# Shaping an antibody against an L7Ae-family ribosomal protein

The target is ribosomal protein L7Ae/L30e/S12e/Gadd45 from Thermohalobacteraceae: MKRIYSMLGLGRKAGFIETGGTACELSIKKKKCNLLIIAINASQNTKDKFMSLCKRYKIKYILFGDKELLGKSTGKESISIIAITDKQFTESLIKKLST

The starting antibody Fv, each chain numbered sequentially: VH: DVQLQESGPSLVKPSQTLSLTCSVTGDSVDDNFWSWIRKFPGNRLEYMGYVRFNGSTYYNPSLKSRISITRDTSKNQYYLDLNSVTTEDTATYYCANGELVYWGQGTLVTVSA VL: DIVLTQSPATLSVTPGNSVSLSCRASQSIHVFLHWYQQKSHESPRLLIKFADERESGIPSRFSGSGSGTDFTLSINSVETEDFGMYFCQQIYNLPLTFGGGTKLEIK

The two are predicted to dock like this:
């Protein structure tokens, strides 16, 4: 679990992630998003919007983490959603989540 | 490996405060969020709440007026305080990481006069 | 709160036979359901996450399925070490909630 948050920080520095509603929505619609991470304590409106978008565009999504921890990991105060846009990085994250 | 261990008294009198400690090894209390869960006689599990790296909390609304979860980063520990207990608070108490993958062994707390 | 209803409450089985355990959610939780095993005097052990993803180190005789409101844990060819309690848990909304459990016991 600690390693996932550290990986997200490295992914941000490498340019492999998008944060924020507008950027994440665009990455989903343009099929650049390989995985969407939604915080467990994200608002119901955020969950509804992004789960519907991911279903429509056939993007994998998971509920993981807390908004403040996701924010800390990526250099922000609080982040409800993270789009992972690099395929190989996505595979590494999914593998780590399964261990 | 992350390991969690509960400690504290096994018997608490009604109206008193139930206080437990979770000792964490293999991870830092500052780098995650940390949960308390309890299991009542009859196998009902209840999620109680969590404390974040920065000390802020989430509490189950069913316990909000009675529960406090705090941490001590220098000891790598976090704590449960449950105020004004009754016999209905008799349960096995578990600490766990935020995603509920790593659990302590559990400690039975009996509330009895 | 999201209520998880597990059935049956007790399931008696002869080792070698296969069983299915049911968990039903009071509203759609998509695939955001985990399964735990808890043996006597032990802490809960995560078996399946996100409805069908087996945790590392869990034997392949355990499998999960379902989405929305109806979920199943299947155990093919039950072994003697499998007896104990099984709980489902939703991770869709706070507070996190658990089912009432199914006790798997020897017939």
């Amino acid at each position: 679990m600690k390693r996932i948050y550290s990986m997200l920080g490295l992914g941000r520095k490498a340019g492999f992630i998008e944060t924020g509603g507008t950027a994440c929505e665009l990455s989903i619609k343009k099929k650049k998003c390989n995985l969407l991470i939604i915080a467990i304590n994200a608002s119901q409106n955020t969950k509804d919007k992004f789960m519907s978008l991911c279903k429509r565009y056939k993007i994998k999504y998971i509920l993981f983490g807390d908004k403040e921890l996701l924010g800390k990991s990526t250099g922000k105060e609080s982040i409800s959603i993270i789009a992972i846009t690099d395929k190989q990085f996505t595979e590494s994250l999914i593998k780590k989540l399964s261990t | 490996d992350v390991q969690l261990q509960e400690s504290g008294p096994s018997l608490v009198k009604p109206s008193q405060t139930l206080s437990l400690t979770c000792s964490v090894t293999g991870d830092s209390v500052d780098d995650n969020f940390w949960s308390w869960i309890r299991k009542f006689p009859g196998n009902r599990l209840e999620y109680m709440g969590y404390v974040r790296f920065n000390g802020s909390t989430y509490y189950n609304p069913s316990l909000k007026s009675r529960i406090s979860i705090t941490r001590d980063t220098s000891k790598n520990q976090y704590y449960l305080d449950l105020n004004s207990v009754t016999t209905e608070d008799t349960a096995t108490y578990y600490c766990a990481n935020g995603e509920l993958v790593y659990w302590g062994q559990g400690t039975l707390v009996t509330v009895s006069a | 709160d999201i209520v998880l209803t597990q059935s049956p409450a007790t399931l008696s089985v002869t080792p070698g036979n296969s069983v299915s355990l049911s968990c039903r959610a009071s509203q759609s939780i998509h695939v955001f359901l985990h399964w735990y095993q808890q043996k006597s005097h032990e802490s809960p052990r995560l078996l399946i996450k996100f409805a069908d993803e087996r945790e590392s180190g869990i034997p392949s005789r355990f499998s999960g399925s379902g989405s929305g409101t109806d979920f199943t844990l299947s155990i093919n060819s039950v072994e003697t070490e499998d007896f104990g309690m099984y709980f489902c848990q939703q991770i869709y909304n706070l507070p996190l909630t658990f089912g009432g459990g199914t006790k798997l016991e020897i017939k």

Every structure and outcome here is a model's prediction, unverified by measurement.

## CDR-L1 and the heavy-chain loops

Q: Light-chain F32, in CDR-L1, rests against target M51 and the strand Y61–L63. Does F32Y at least match the starting design's predicted binding?

A: No, it falls far short, and the model cannot place it reliably. This largely hydrophobic patch may have no room or partner for the added hydroxyl. The start remains our working design.

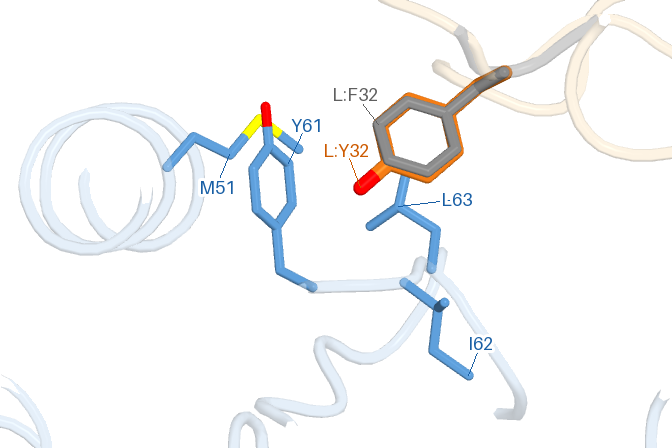
Light-chain F32Y overlaid on the earlier pose near target M51 and Y61–L63, with the old side chain gray, the new one orange and target residues blue. These views use one predicted model apiece and draw its polar contacts as dashes; the discussion ignores those that don't recur across predictions.

Q: In CDR-H2, heavy-chain R52 forms a salt bridge with target D66, while F53 lies against target E68, L69 and K72. True or false: R52Y+F53A strengthens predicted binding.

A: False; it gets much weaker, with no dependable pose. The pair removes a positive charge facing acidic residues and a ring covering a helix, and either loss could be responsible.

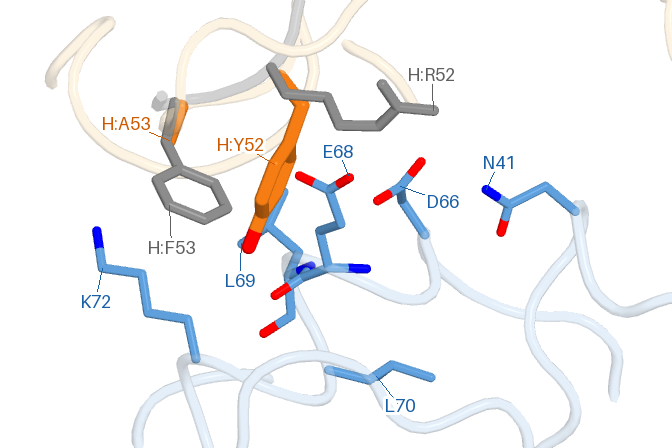
Heavy-chain R52Y+F53A overlaid on the earlier pose near target D66, E68, L69 and K72.

Q: Heavy-chain D31 grazes target K2, Y5, L69 and K72, and light-chain L94 contacts target I40 and N41. Could heavy-chain D31N + light-chain L94V boost predicted affinity?

A: No, it likely cuts it sharply, and the placement becomes uncertain. These mutations look conservative, but one removes a negative charge near two lysines and the other shortens a hydrophobic contact.

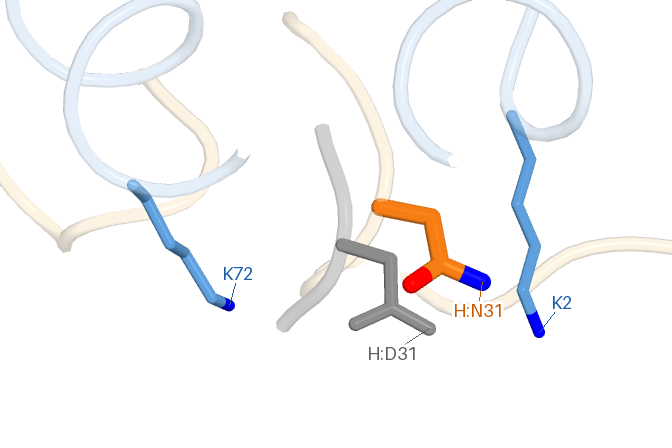
Heavy-chain D31N overlaid on the earlier pose near target K2 and K72.

Q: Heavy-chain S56 hydrogen-bonds to target E68; heavy-chain E99, in CDR-H3, hydrogen-bonds to target Y5 and touches F64. After S56F+E99Y, does predicted binding go down?

A: Yes, a long way, and no trustworthy complex emerges. Two polar contacts give way to bulky rings, which may not fit. The working design is still the start.

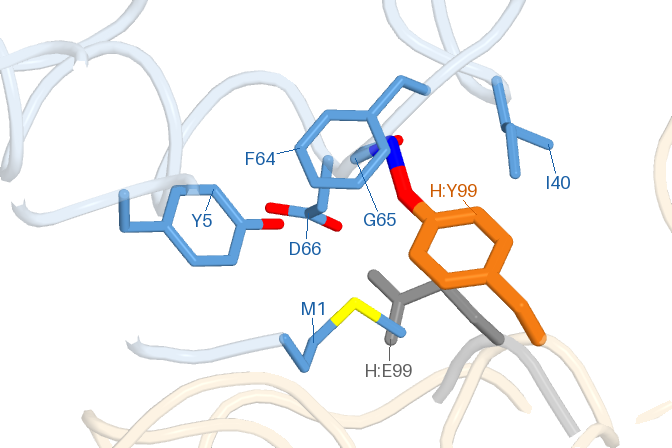
Heavy-chain E99Y near target Y5, F64, G65 and D66.

Q: Heavy-chain V29 has no lasting target contact, heavy-chain N54 hydrogen-bonds to target E68, and light-chain F32 covers target M51 and Y61–L63. Is heavy-chain V29I+N54S + light-chain F32V predicted to bind at least as well as the working design?

A: Yes, it surpasses it and becomes the working design. Heavy-chain I29 stays off the target, and S54 keeps the bond to E68. Light-chain V32 touches only target M51 and L63, but light-chain F50 now reaches L63 and heavy-chain F33 reaches target I40. Light-chain H30 switches its hydrogen bond from target K55 to D48, while bonds to target K72 and Q44 are lost elsewhere. A smaller residue at light-chain 32 may let its neighbours settle closer, though none of the three mutations is tested alone.

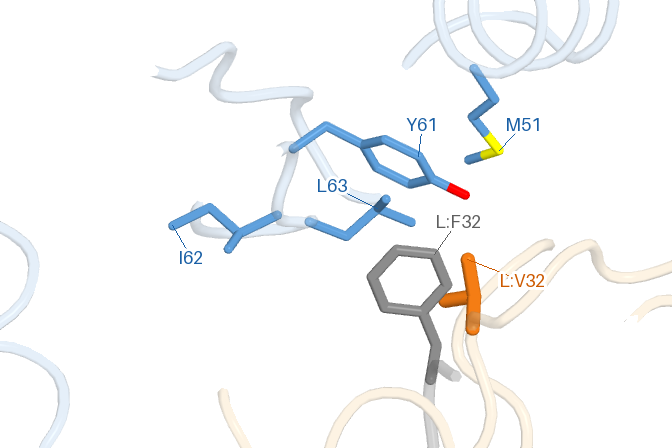
Light-chain F32V near target M51, Y61, I62 and L63.

## The heavy chain around target D66 and K2

Q: Heavy-chain F33, in CDR-H1, sits against target I40, G65 and L69, and heavy-chain R52 pairs with target D66. True or false: F33Y+R52F strengthens predicted binding.

A: False; it weakens, so the pair is dropped. The antibody shifts, both new rings touch target M1, and heavy-chain D30 gains a salt bridge to target K2. However, D66 loses its bonds to heavy-chain R52 and Y50, and heavy-chain F53 leaves target E68 and K72. The new contacts apparently do not repay those losses.

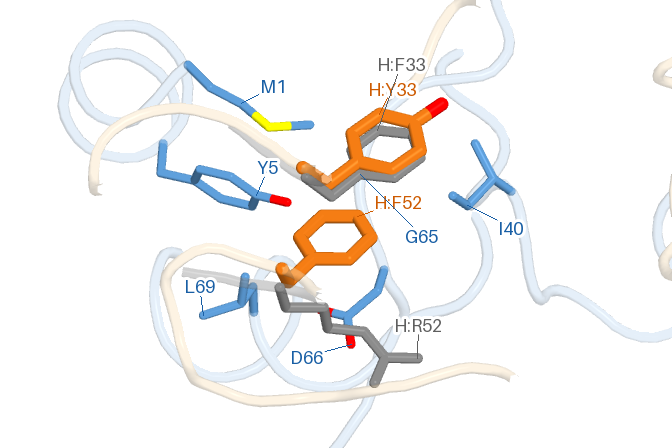
Heavy-chain F33Y+R52F, with the old binder overlaid on the new pose, near target M1, I40, G65, D66 and L69.

Q: Heavy-chain F33 still meets target I40, G65 and L69, and light-chain E53, in CDR-L2, forms a salt bridge with target K60. Could heavy-chain F33E + light-chain E53W raise predicted affinity?

A: No, it likely lowers it greatly, leaving no reliable pose. One mutation puts a negative charge on a mostly nonpolar surface near target D66, and the other removes the charge that complements K60.

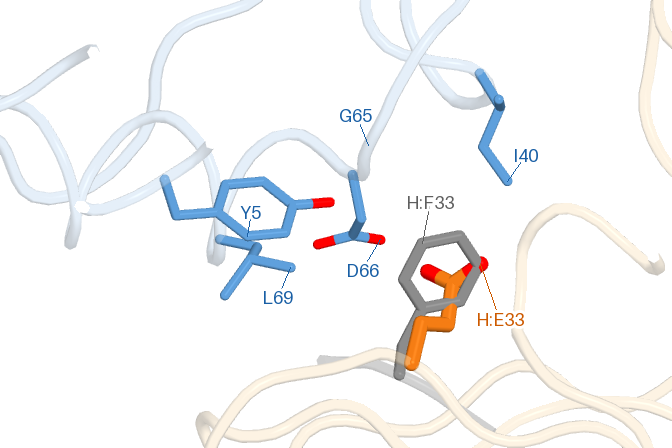
Heavy-chain F33E overlaid on the earlier pose near target I40, G65, D66 and L69.

Q: Heavy-chain D31 now forms a salt bridge with target K2, heavy-chain R52 forms one with target D66, and light-chain S56 brushes target S98. Does predicted binding fall after heavy-chain D31F+R52K + light-chain S56G?

A: Yes, steeply, and the model settles on no clear arrangement. Phenylalanine cannot pair with K2's charge. Lysine stays positive but lacks arginine's broad hydrogen-bonding group, and glycine may loosen CDR-L2. Their shares cannot be separated.

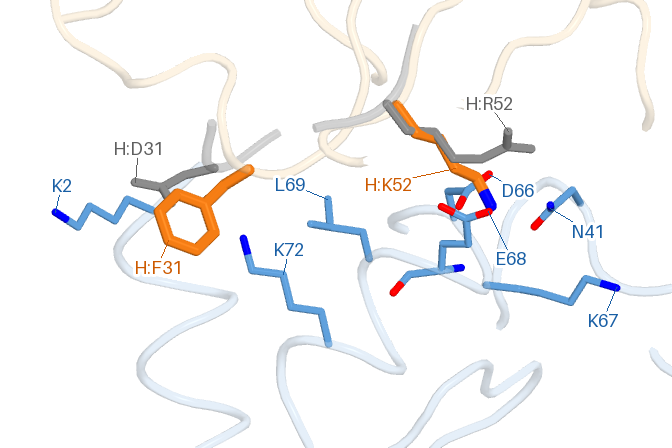
Heavy-chain D31F+R52K overlaid on the earlier pose near target K2, D66, E68 and K72.

Q: Heavy-chain D31 pairs with target K2, heavy-chain N32 skims target M1, Y5 and L69, and heavy-chain Y50 hydrogen-bonds to target D66. Does D31L+N32G+Y50W hold the working design's predicted binding?

A: No, it falls well below. Heavy-chain L31 touches K2 without a salt bridge, G32 makes only glancing contact, and W50 meets target N41 instead of D66. Losing two polar anchors plausibly explains the drop, and the working design stays unchanged.

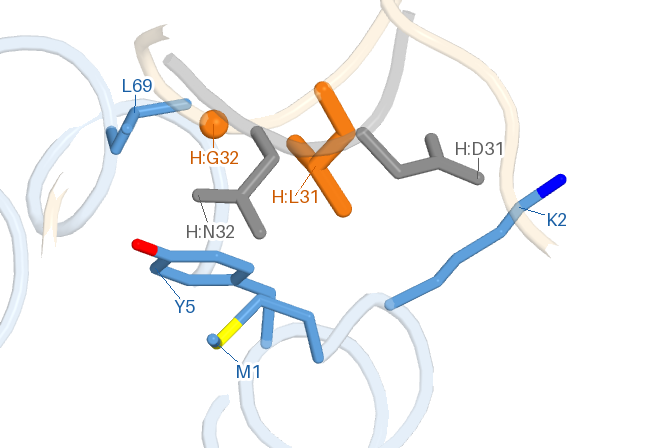
Heavy-chain D31L+N32G near target M1, K2, Y5 and L69.

## The light chain along the target's helix and strand

Q: Heavy-chain N32 hardly meets the target, light-chain F50 lies on target I62 and L63, and light-chain E53 pairs with target K60. True or false: heavy-chain N32Y + light-chain F50L+E53Y improves predicted binding.

A: False; it becomes far weaker. Heavy-chain Y32 does contact target M1, K2 and Y5, with a hydrogen bond to K2's backbone. But light-chain L50 loses L63, and Y53 merely leans on K60. Extra contact at the target's N-terminus does not appear to compensate.

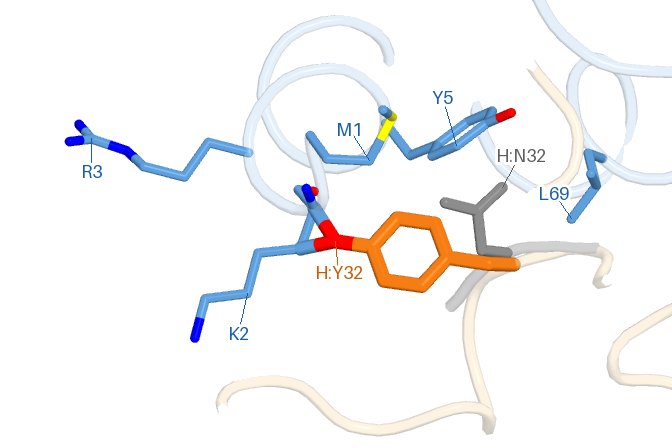
Heavy-chain N32Y near target M1, K2, Y5 and L69.

Q: Light-chain V32 touches target M51 and L63. In CDR-L3, light-chain Y92 contacts target Q44 and M51 and hydrogen-bonds to D48, while light-chain N93 bonds to Q44. Could V32E+Y92L+N93S boost predicted affinity?

A: No, a large drop is likely. Light-chain E32 loses M51 and sets a charge against L63, L92 gives up Q44 and D48, and S93 hardly reaches the helix. Hydrogen bonds appear elsewhere, but probably cannot offset the poorer fit here.

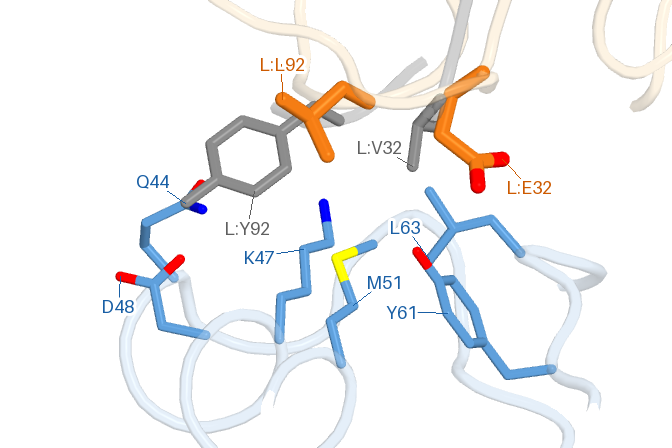
Light-chain V32E+Y92L near target Q44, K47, D48, M51 and L63.

Q: Heavy-chain N32 has only faint contacts, whereas light-chain H30 and Y92 both bond to target D48 and rest on M51. After heavy-chain N32Y + light-chain H30I+Y92R, does predicted binding decline?

A: Yes, severely, and the pose is unresolved. Isoleucine cannot make histidine's hydrogen bond, and arginine brings a positive charge near target K47. The heavy-chain tyrosine may contribute too.

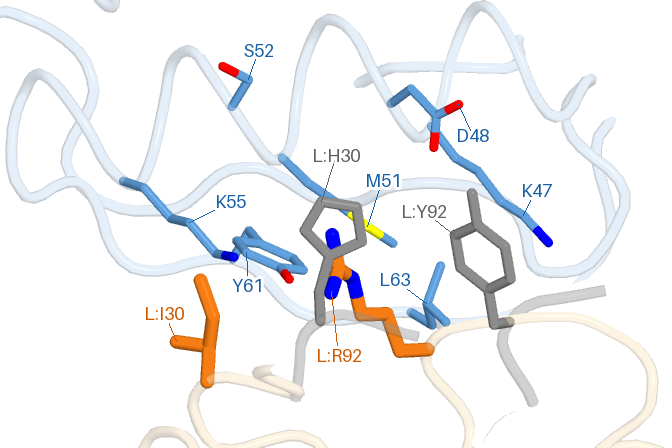
Light-chain H30I+Y92R near target K47, D48, M51 and K55.

Q: Heavy-chain Y50 hydrogen-bonds to target D66, and light-chain F50 covers target I62 and L63. Does heavy-chain Y50F + light-chain F50S equal the working design in predicted binding?

A: No, it falls short, and neither mutation is kept. Without its hydroxyl, heavy-chain F50 scarcely touches D66, and light-chain S50 has no steady contact. Heavy-chain S56 also loses its bond to target E68. Both the hydroxyl and the light-chain ring may therefore matter.

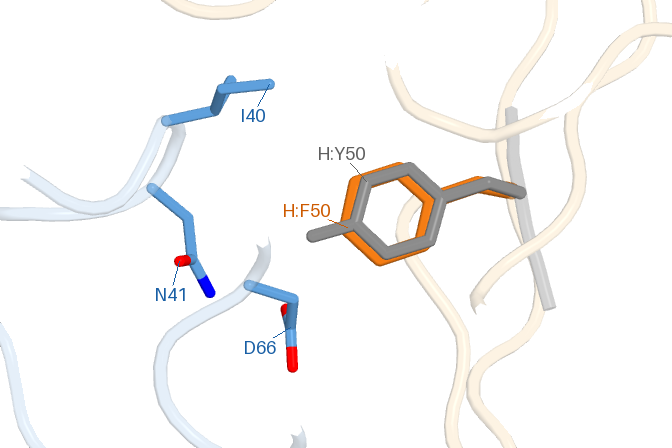
Heavy-chain Y50F near target I40, N41 and D66.

## CDR-L2, CDR-L3 and the heavy-chain rim

Q: Light-chain E55, in CDR-L2, makes no consistent contact with the target. True or false: E55M strengthens predicted binding.

A: True, it improves, and E55M joins the working design. Light-chain M55 lies against target S98, and its neighbour S56 gains a backbone-to-backbone hydrogen bond with that residue, although light-chain H30 loses its bond to target D48. This mutation stands alone, so it earns the credit. A flexible, uncharged side chain probably lets the loop nestle against the target's C-terminal end.

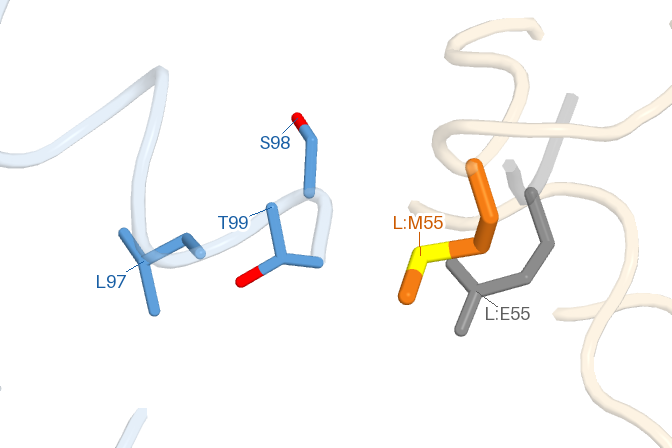
Light-chain E55M near target L97, S98 and T99.

Q: Heavy-chain D30 has a backbone hydrogen bond to target K72, heavy-chain N32 grazes target Y5 and L69, and heavy-chain R52 pairs with target D66. Could D30Y+N32L+R52K increase predicted affinity?

A: No, it likely reduces it greatly, with no credible placement. Every variant replacing heavy-chain R52 has fared worse, which suggests the arginine matters, though other mutations always accompany its loss.

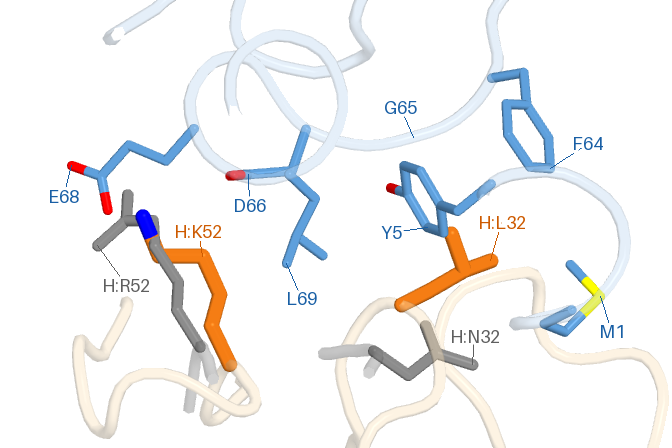
Heavy-chain N32L+R52K near target Y5, D66, E68 and L69.

Q: Heavy-chain N32 still only grazes the target. Light-chain Y92 hydrogen-bonds to target Q44 and D48, bonds through its backbone to K47, and touches M51. Does heavy-chain N32D + light-chain Y92W send predicted binding down?

A: No, it goes up instead, and both mutations enter the working design. Light-chain W92 keeps the backbone bond and spreads across target K47, M51 and L63, while light-chain I91 moves from target I40 to L63. Several hydrogen bonds to the helix disappear, so broader hydrophobic cover may outweigh them. Heavy-chain D32's contacts remain faint and explain little, but its charge could still help.

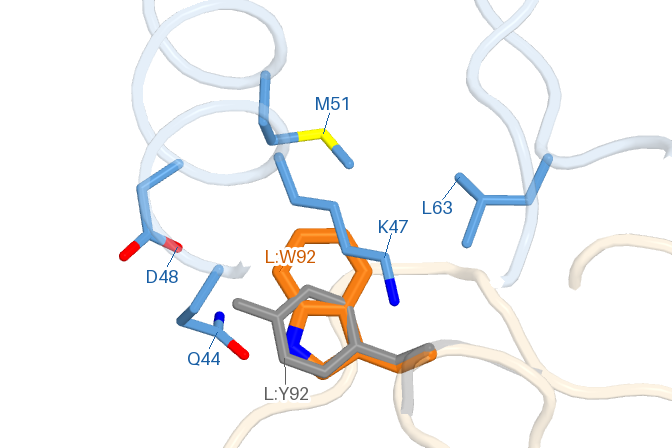
Light-chain Y92W near target Q44, K47, D48, M51 and L63.

Q: Light-chain F50 continues to cover target I62 and L63. Is F50L alone predicted to bind at least as well as the working design?

A: No, it falls short, so phenylalanine stays. Light-chain L50 reaches only I62, and light-chain K49 loses its hydrogen bond to the backbone of target L97. The ring seems to span the strand better than leucine or serine.

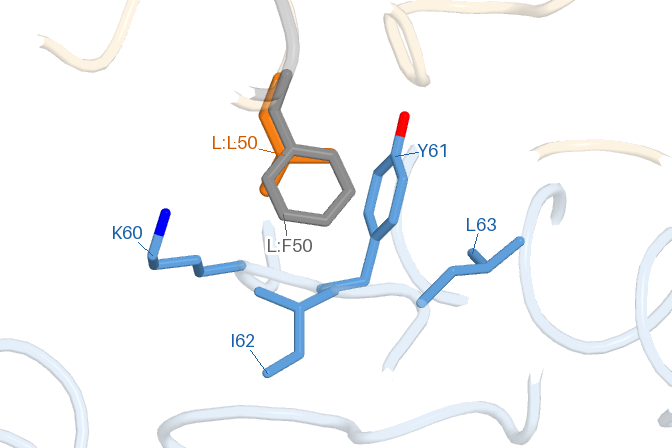
Light-chain F50L near target K60, Y61, I62 and L63.

## What this target wants from a binder

The best design carries heavy-chain V29I+N32D+N54S and light-chain F32V+E55M+Y92W, and is predicted to bind far better than the start, with a confidently modelled interface.

Its sequence is: VH: DVQLQESGPSLVKPSQTLSLTCSVTGDSIDDDFWSWIRKFPGNRLEYMGYVRFSGSTYYNPSLKSRISITRDTSKNQYYLDLNSVTTEDTATYYCANGELVYWGQGTLVTVSA VL: DIVLTQSPATLSVTPGNSVSLSCRASQSIHVVLHWYQQKSHESPRLLIKFADERMSGIPSRFSGSGSGTDFTLSINSVETEDFGMYFCQQIWNLPLTFGGGTKLEIK

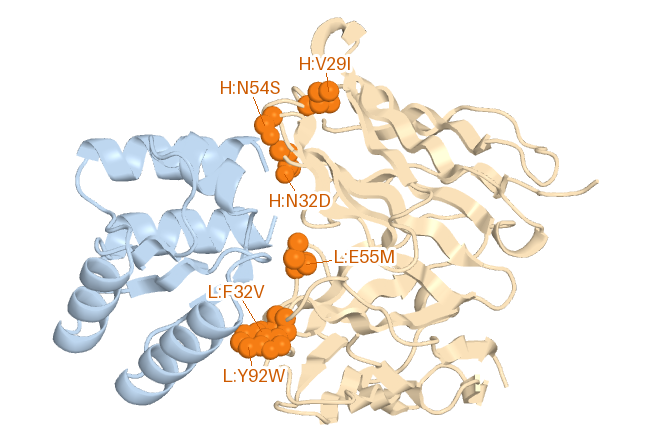
The whole final complex, with the target pale blue, the binder pale orange and side chains that differ from the start as orange spheres.

The predictions favor hydrophobic cover over target M51, I62 and L63: a compact valine at light-chain 32, phenylalanine at 50 and tryptophan at 92. Toward the edge, they favor light-chain E53 opposite target K60 and uncharged M55 against target S98.

On the heavy chain, they favor polar partners for the target's acidic residues: Y50 and R52 for D66, and small hydrogen-bonding side chains at 54 and 56 for E68. Heavy-chain F33 and F53 supply the neighbouring packing, E99 bonds to the backbone of target G65, and D31 is best left acidic.

The predictions argue against adding a hydroxyl or charge at light-chain 32, shrinking light-chain F50, or trading salt bridges for bulk. Of these, only light-chain F32Y and F50L are tested alone; the other cautions rest on combined mutations.